# Side-chain swaps in a nanobody against a COX assembly protein

A helical surface that mixes greasy and charged side chains poses two problems at once. A binder must cover the nonpolar groups while leaving the charges either paired or exposed to water. The target here is the COX assembly mitochondrial protein of Triparma laevis, and the binder is a 123-residue nanobody.

Target sequence: MSSAADRKDTGRDGRLNYSNQAEHALRKELSEIAKTACKENSVALGDCARKEGILVVFKCRKEKDALNSCLNVFTNEKAFEEYKQKRALELSQK

Starting nanobody: QVQLVESGGGLVQAGGSLRLSCAASGATRDVYFMTWFRQAPGKEREFVAAVVLIVSRTTYLPSVKGRFTISRDNAKNTVYLQMSSLKPEDTAVYYCGGSKSGNVDTESYIKYWGQGTQVTVSS

The structures are predicted, and every statement about binding comes from calculations on their interfaces, with nothing measured. Residues are numbered sequentially along each chain, without an antibody numbering scheme. All swaps are in the nanobody, and each design is built on and compared with the incumbent, the best design so far.

## F33P

F33P in CDR1 is computed to be unfavorable. The original ring packs against target A37 and F74, whereas the proline design has no reliable placement. Proline removes the aromatic surface and constrains the backbone, and either effect could be responsible.

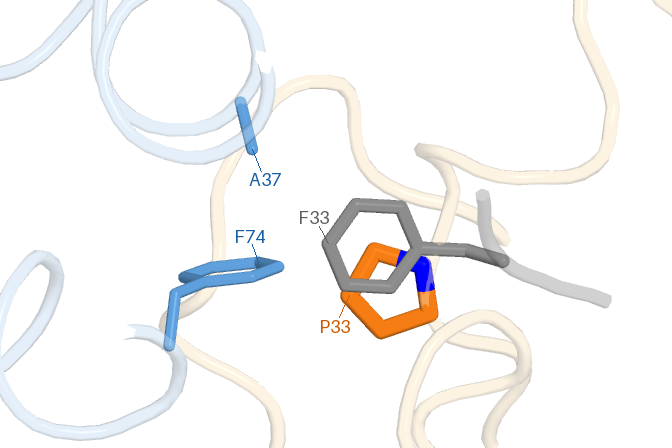
F33P near target A37 and F74, with the old side chain gray, the new one orange and target residues blue. Each close-up shows one of several predicted models, with close polar atoms joined by dashes; a bond that most other predictions lack is treated as absent in the text.

## R29S

With R29S, also in CDR1, the nanobody is predicted to bind more weakly. R29 has no consistent target partner at this stage, yet the serine design docks uncertainly. The contacts do not explain the loss.

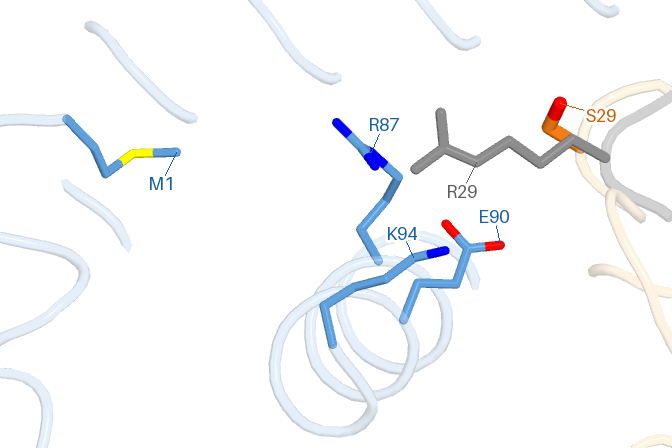
R29S with target M1, R87, E90 and K94.

## L53I and I54V

The CDR2 swaps L53I and I54V give a predicted gain. L53 has no stable contact, while I53 grazes target K86. V54 keeps the packing of I54 against target I33, F74 and K86 and adds Y83. A shorter branched side chain may seat better in this largely nonpolar patch, although neither swap is tested alone. This design becomes the incumbent.

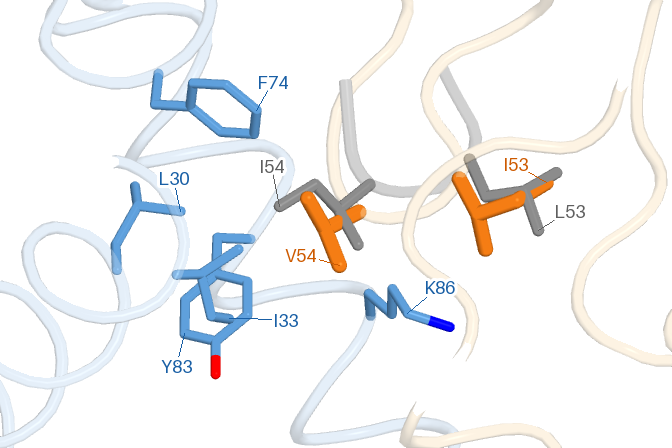
L53I and I54V with target L30, I33, F74, Y83 and K86.

## V52M and V54Q

Combining V52M and V54Q is strongly disfavored by the calculation. In the incumbent, V52 rests on target V73 and F74, and V54 fills the neighboring patch. The new design cannot be placed with confidence. Longer side chains may fit poorly here, and glutamine also brings a polar amide to a greasy surface.

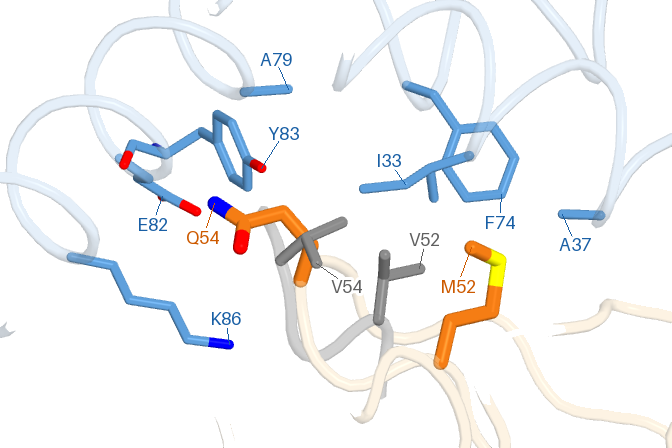
V52M and V54Q with target residues including I33, F74, Y83 and K86.

## V52S and V55Y

V52S with V55Y produces a large predicted loss. The valines cover target V73 and F74 from position 52 and A79 from position 55, and no dependable binding mode survives their replacement. Tyrosine may be too bulky beside A79, but its effect cannot be separated from that of the serine.

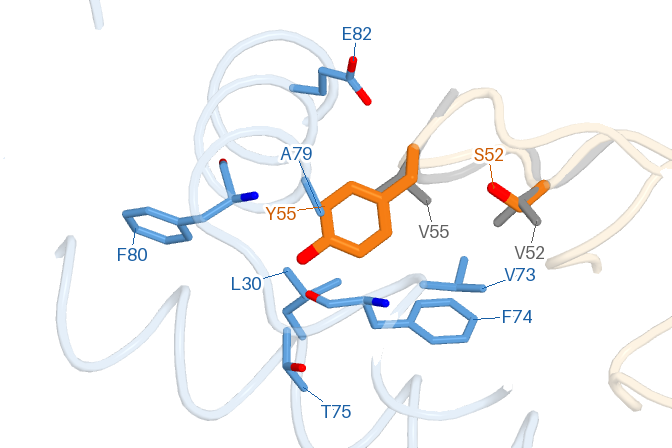
V52S and V55Y, laid onto the earlier design's pose, near target V73, F74 and A79.

## V54Q, K100Q and G102M

For V54Q together with the CDR3 swaps K100Q and G102M, the predicted effect is negative. The swaps alter the nonpolar packing of V54, the contact of K100 with target T36, and the residue whose backbone hydrogen-bonds to that of target A37. The resulting pose is uncertain, and any of the three could contribute.

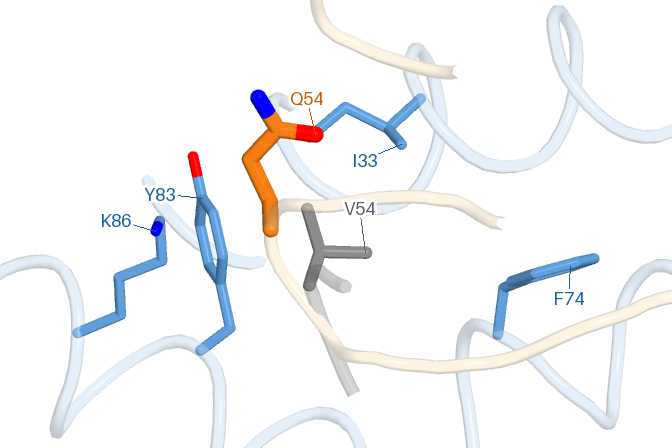
V54Q with target I33, F74, Y83 and K86.

## G102R

G102R alone is disfavored by the calculation. The backbone hydrogen bond between G102 and target A37 requires the two chains to approach closely. With arginine, no convincing pose emerges, which suggests there is too little room for a long, charged side chain.

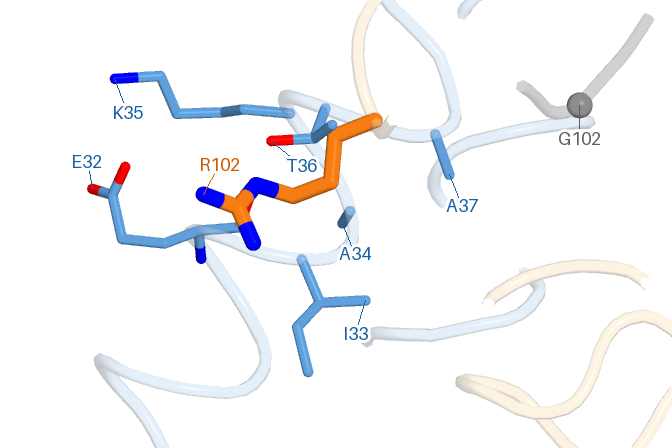
G102R, laid onto the earlier design's pose, beside target residues E32 through A37.

## R29P, V54I and Y109V

The design carrying R29P, V54I and Y109V is predicted to bind far more weakly, and its orientation is unresolved. In the incumbent, R29 lies near the like charge of target R87, and Y109 in CDR3 packs against target E40. Any relief of repulsion is evidently insufficient. Because isoleucine at 54 is tolerated in the starting nanobody, the proline or the lost tyrosine ring is the likelier cause.

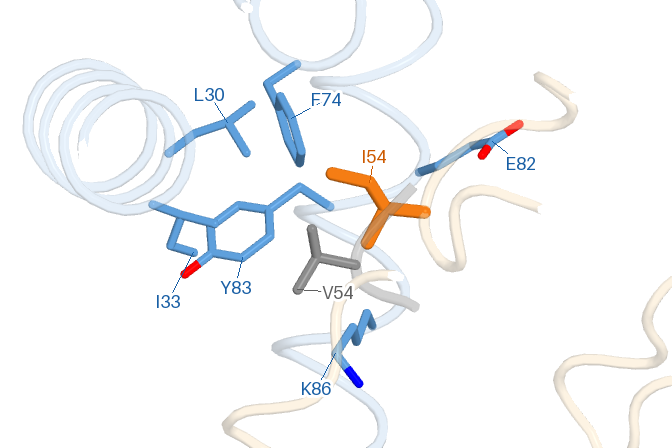
V54I with target residues including I33, F74, Y83 and K86.

## V52N

V52N yields a large predicted gain. Where valine packs against target V73 and F74, asparagine only brushes them. Nearby, V55 gains contact with target F74, while V54 loses target K86 and S56 loses its backbone hydrogen bond to target E82. These shifts suggest that CDR2 settles differently, though they do not account for the size of the gain. The swap is carried forward.

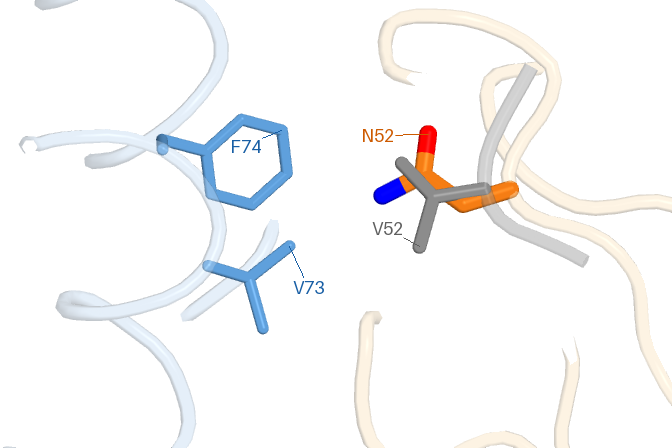
V52N with target V73 and F74.

## Y32V and F33E

Together, Y32V and F33E are computed to be highly unfavorable. The incumbent lays Y32 against target I33 and T36, and F33 against target A37. Without these rings the nanobody has no well-defined position, plausibly because valine covers less surface and glutamate puts a charge on a nonpolar face.

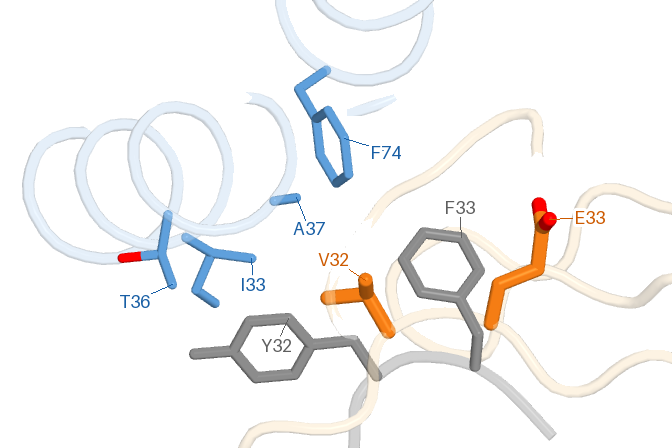
Y32V and F33E with target I33, T36, A37 and F74.

## M34V

M34V in CDR1 leaves predicted binding essentially unchanged. Neither side chain makes a lasting target contact, consistent with a position that usually faces the nanobody core. Framework residue N74 picks up packing against target L89 without evident benefit, and the incumbent retains M34.

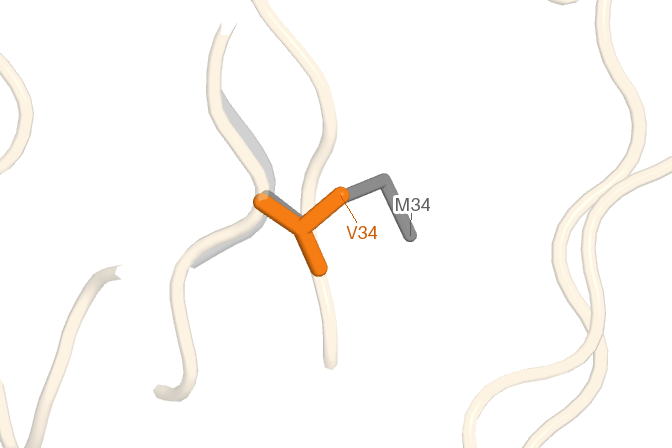
M34V, with no target residue close enough to be drawn.

## S56R and S101W

The predicted effect of S56R with S101W is strongly negative. Before the swaps, S56 only skims target E82, while S101 hydrogen-bonds to target E40. Afterward, the docking is unreliable. Arginine could in principle pair with E82, but tryptophan replaces a small hydroxyl group with a ring system that may crowd the helix.

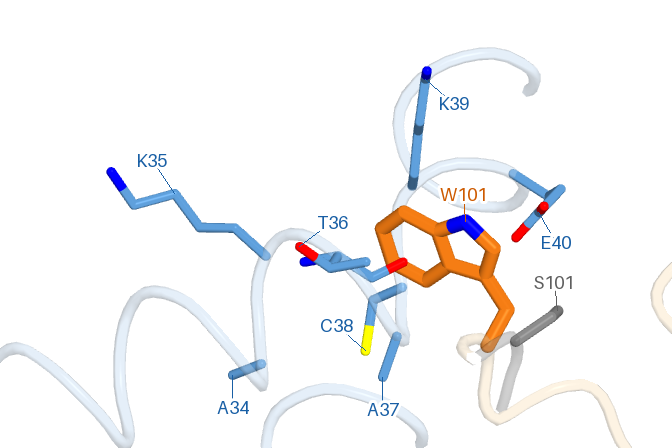
S101W, laid onto the earlier design's pose, beside target residues A34 through E40.

## Y32R, R57F and Y109I

A large predicted loss follows Y32R, R57F and Y109I. The design gives up the tyrosines that pack against target I33, T36 and E40, and it finds no trustworthy pose. R57 in CDR2 touches target V73 only lightly, so the missing tyrosine rings are the more plausible, though unproven, explanation.

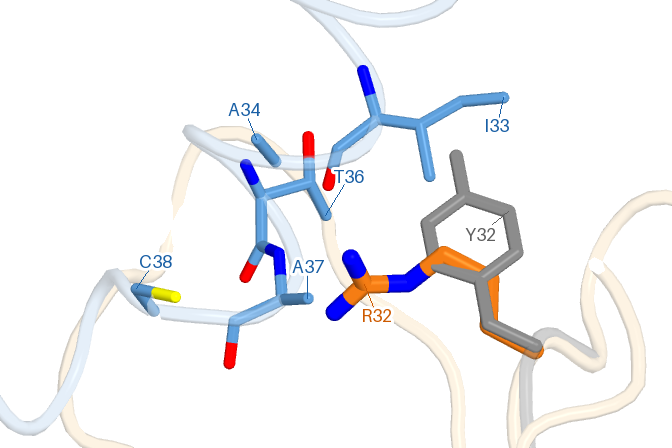
Y32R, laid onto the earlier design's pose, near target I33, T36 and A37.

## F33L and G102F

With F33L and G102F, the nanobody is predicted to bind much more weakly. Both original residues meet target A37, F33 by packing and G102 through its backbone, and the altered complex is poorly defined. Leucine stays nonpolar but lacks the flat ring, while phenylalanine probably overfills the space at 102.

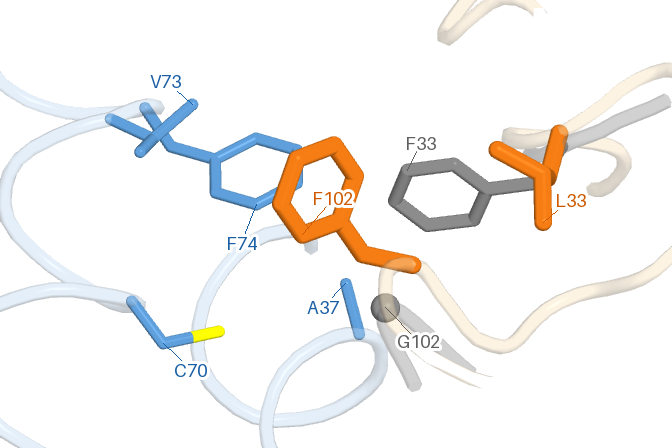
F33L and G102F with target A37, C70, V73 and F74.

## S56G, G102A and S108K

The combination of S56G, G102A and S108K is favored by the calculation. A102 preserves the backbone hydrogen bond to target A37 and adds packing against it, suggesting that a methyl group fits. G56 gives up the slight contact with target E82, and position 108 has no regular partner as either serine or lysine.

Elsewhere, N52 now packs against target F74 as V54 and V55 lose contact with it. In the framework, R72 forms a salt bridge with target E82, and A75 packs against target L89. No single swap can be credited, and all three enter the incumbent.

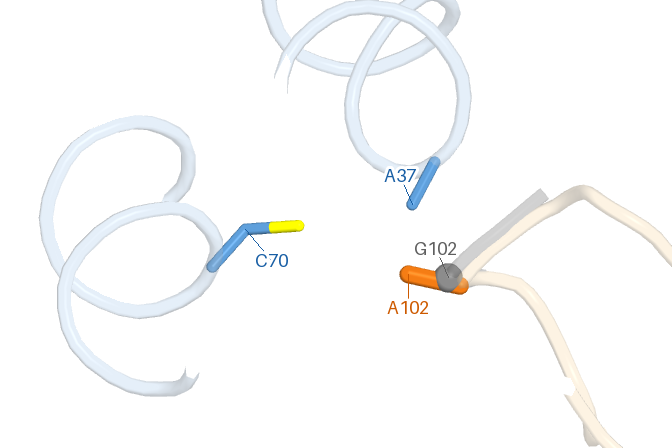
G102A with target A37 and C70.

## N52R, I53V and V54K

N52R, I53V and V54K are computed to be very unfavorable. N52 and V54 pack against target F74, I33 and Y83, while I53 sits at the edge of target K86. The new design lacks a credible pose, probably because it brings long cationic side chains onto a nonpolar patch bordered by target K86 and R87.

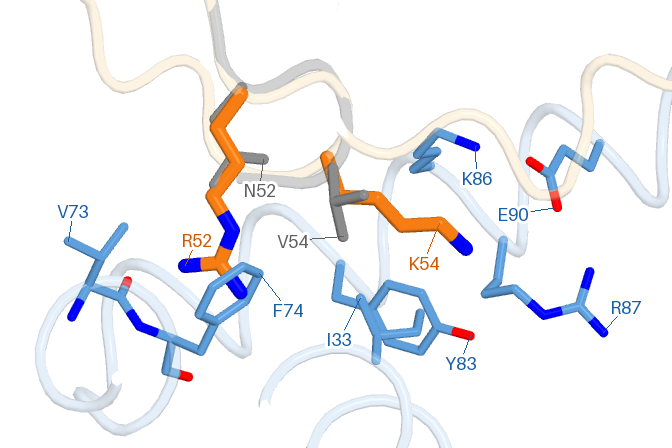
N52R and V54K, laid onto the earlier design's pose, near target I33, F74, Y83, K86 and R87.

## The final design and the preferences of the site

The best design carries V52N, L53I, I54V, S56G, G102A and S108K. Its interface is confidently modelled, and it is predicted to bind far more tightly than the starting nanobody.

Final sequence: QVQLVESGGGLVQAGGSLRLSCAASGATRDVYFMTWFRQAPGKEREFVAAVNIVVGRTTYLPSVKGRFTISRDNAKNTVYLQMSSLKPEDTAVYYCGGSKSANVDTEKYIKYWGQGTQVTVSS

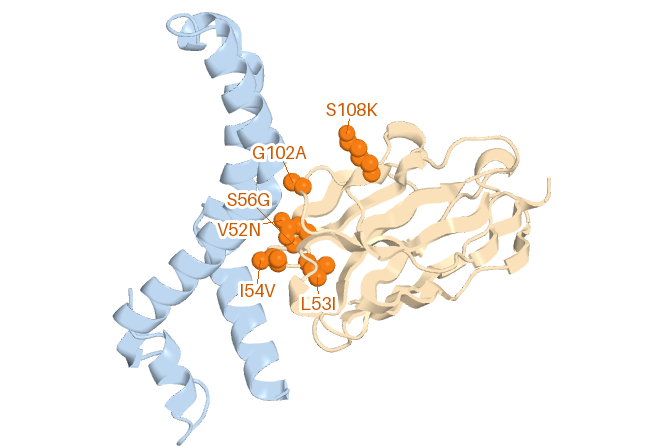
The final complex, with the target pale blue, the binder pale orange and side chains that differ from the start shown as orange spheres.

The predictions favor aromatic rings at nanobody positions 32 and 33, covering target I33, T36 and A37. In CDR2, they favor asparagine at 52 against target F74 and compact nonpolar residues at 54 and 55, where valines meet target I33, Y83 and A79. CDR3 does best with alanine or glycine at 102, which allows the backbone hydrogen bond to target A37. It also retains K100 against target T36, and the S101 hydrogen bond and Y109 ring at target E40.

Around this center, the favored design pairs its arginines with target glutamates, R72 with E82 and R29 with E90, even though R29 remains near target R87. Nanobody R57 packs against target V73, and framework A75 packs against target L89 and forms a backbone hydrogen bond to target Q93.

The calculations argue against proline at 33, serine at 29 and arginine at 102, each tested alone. Evidence from combined swaps is less specific, but it discourages removing the rings at 32, 33 and 109, placing long or charged side chains at 52 and 54, and adding bulk at 55, 101 or 102.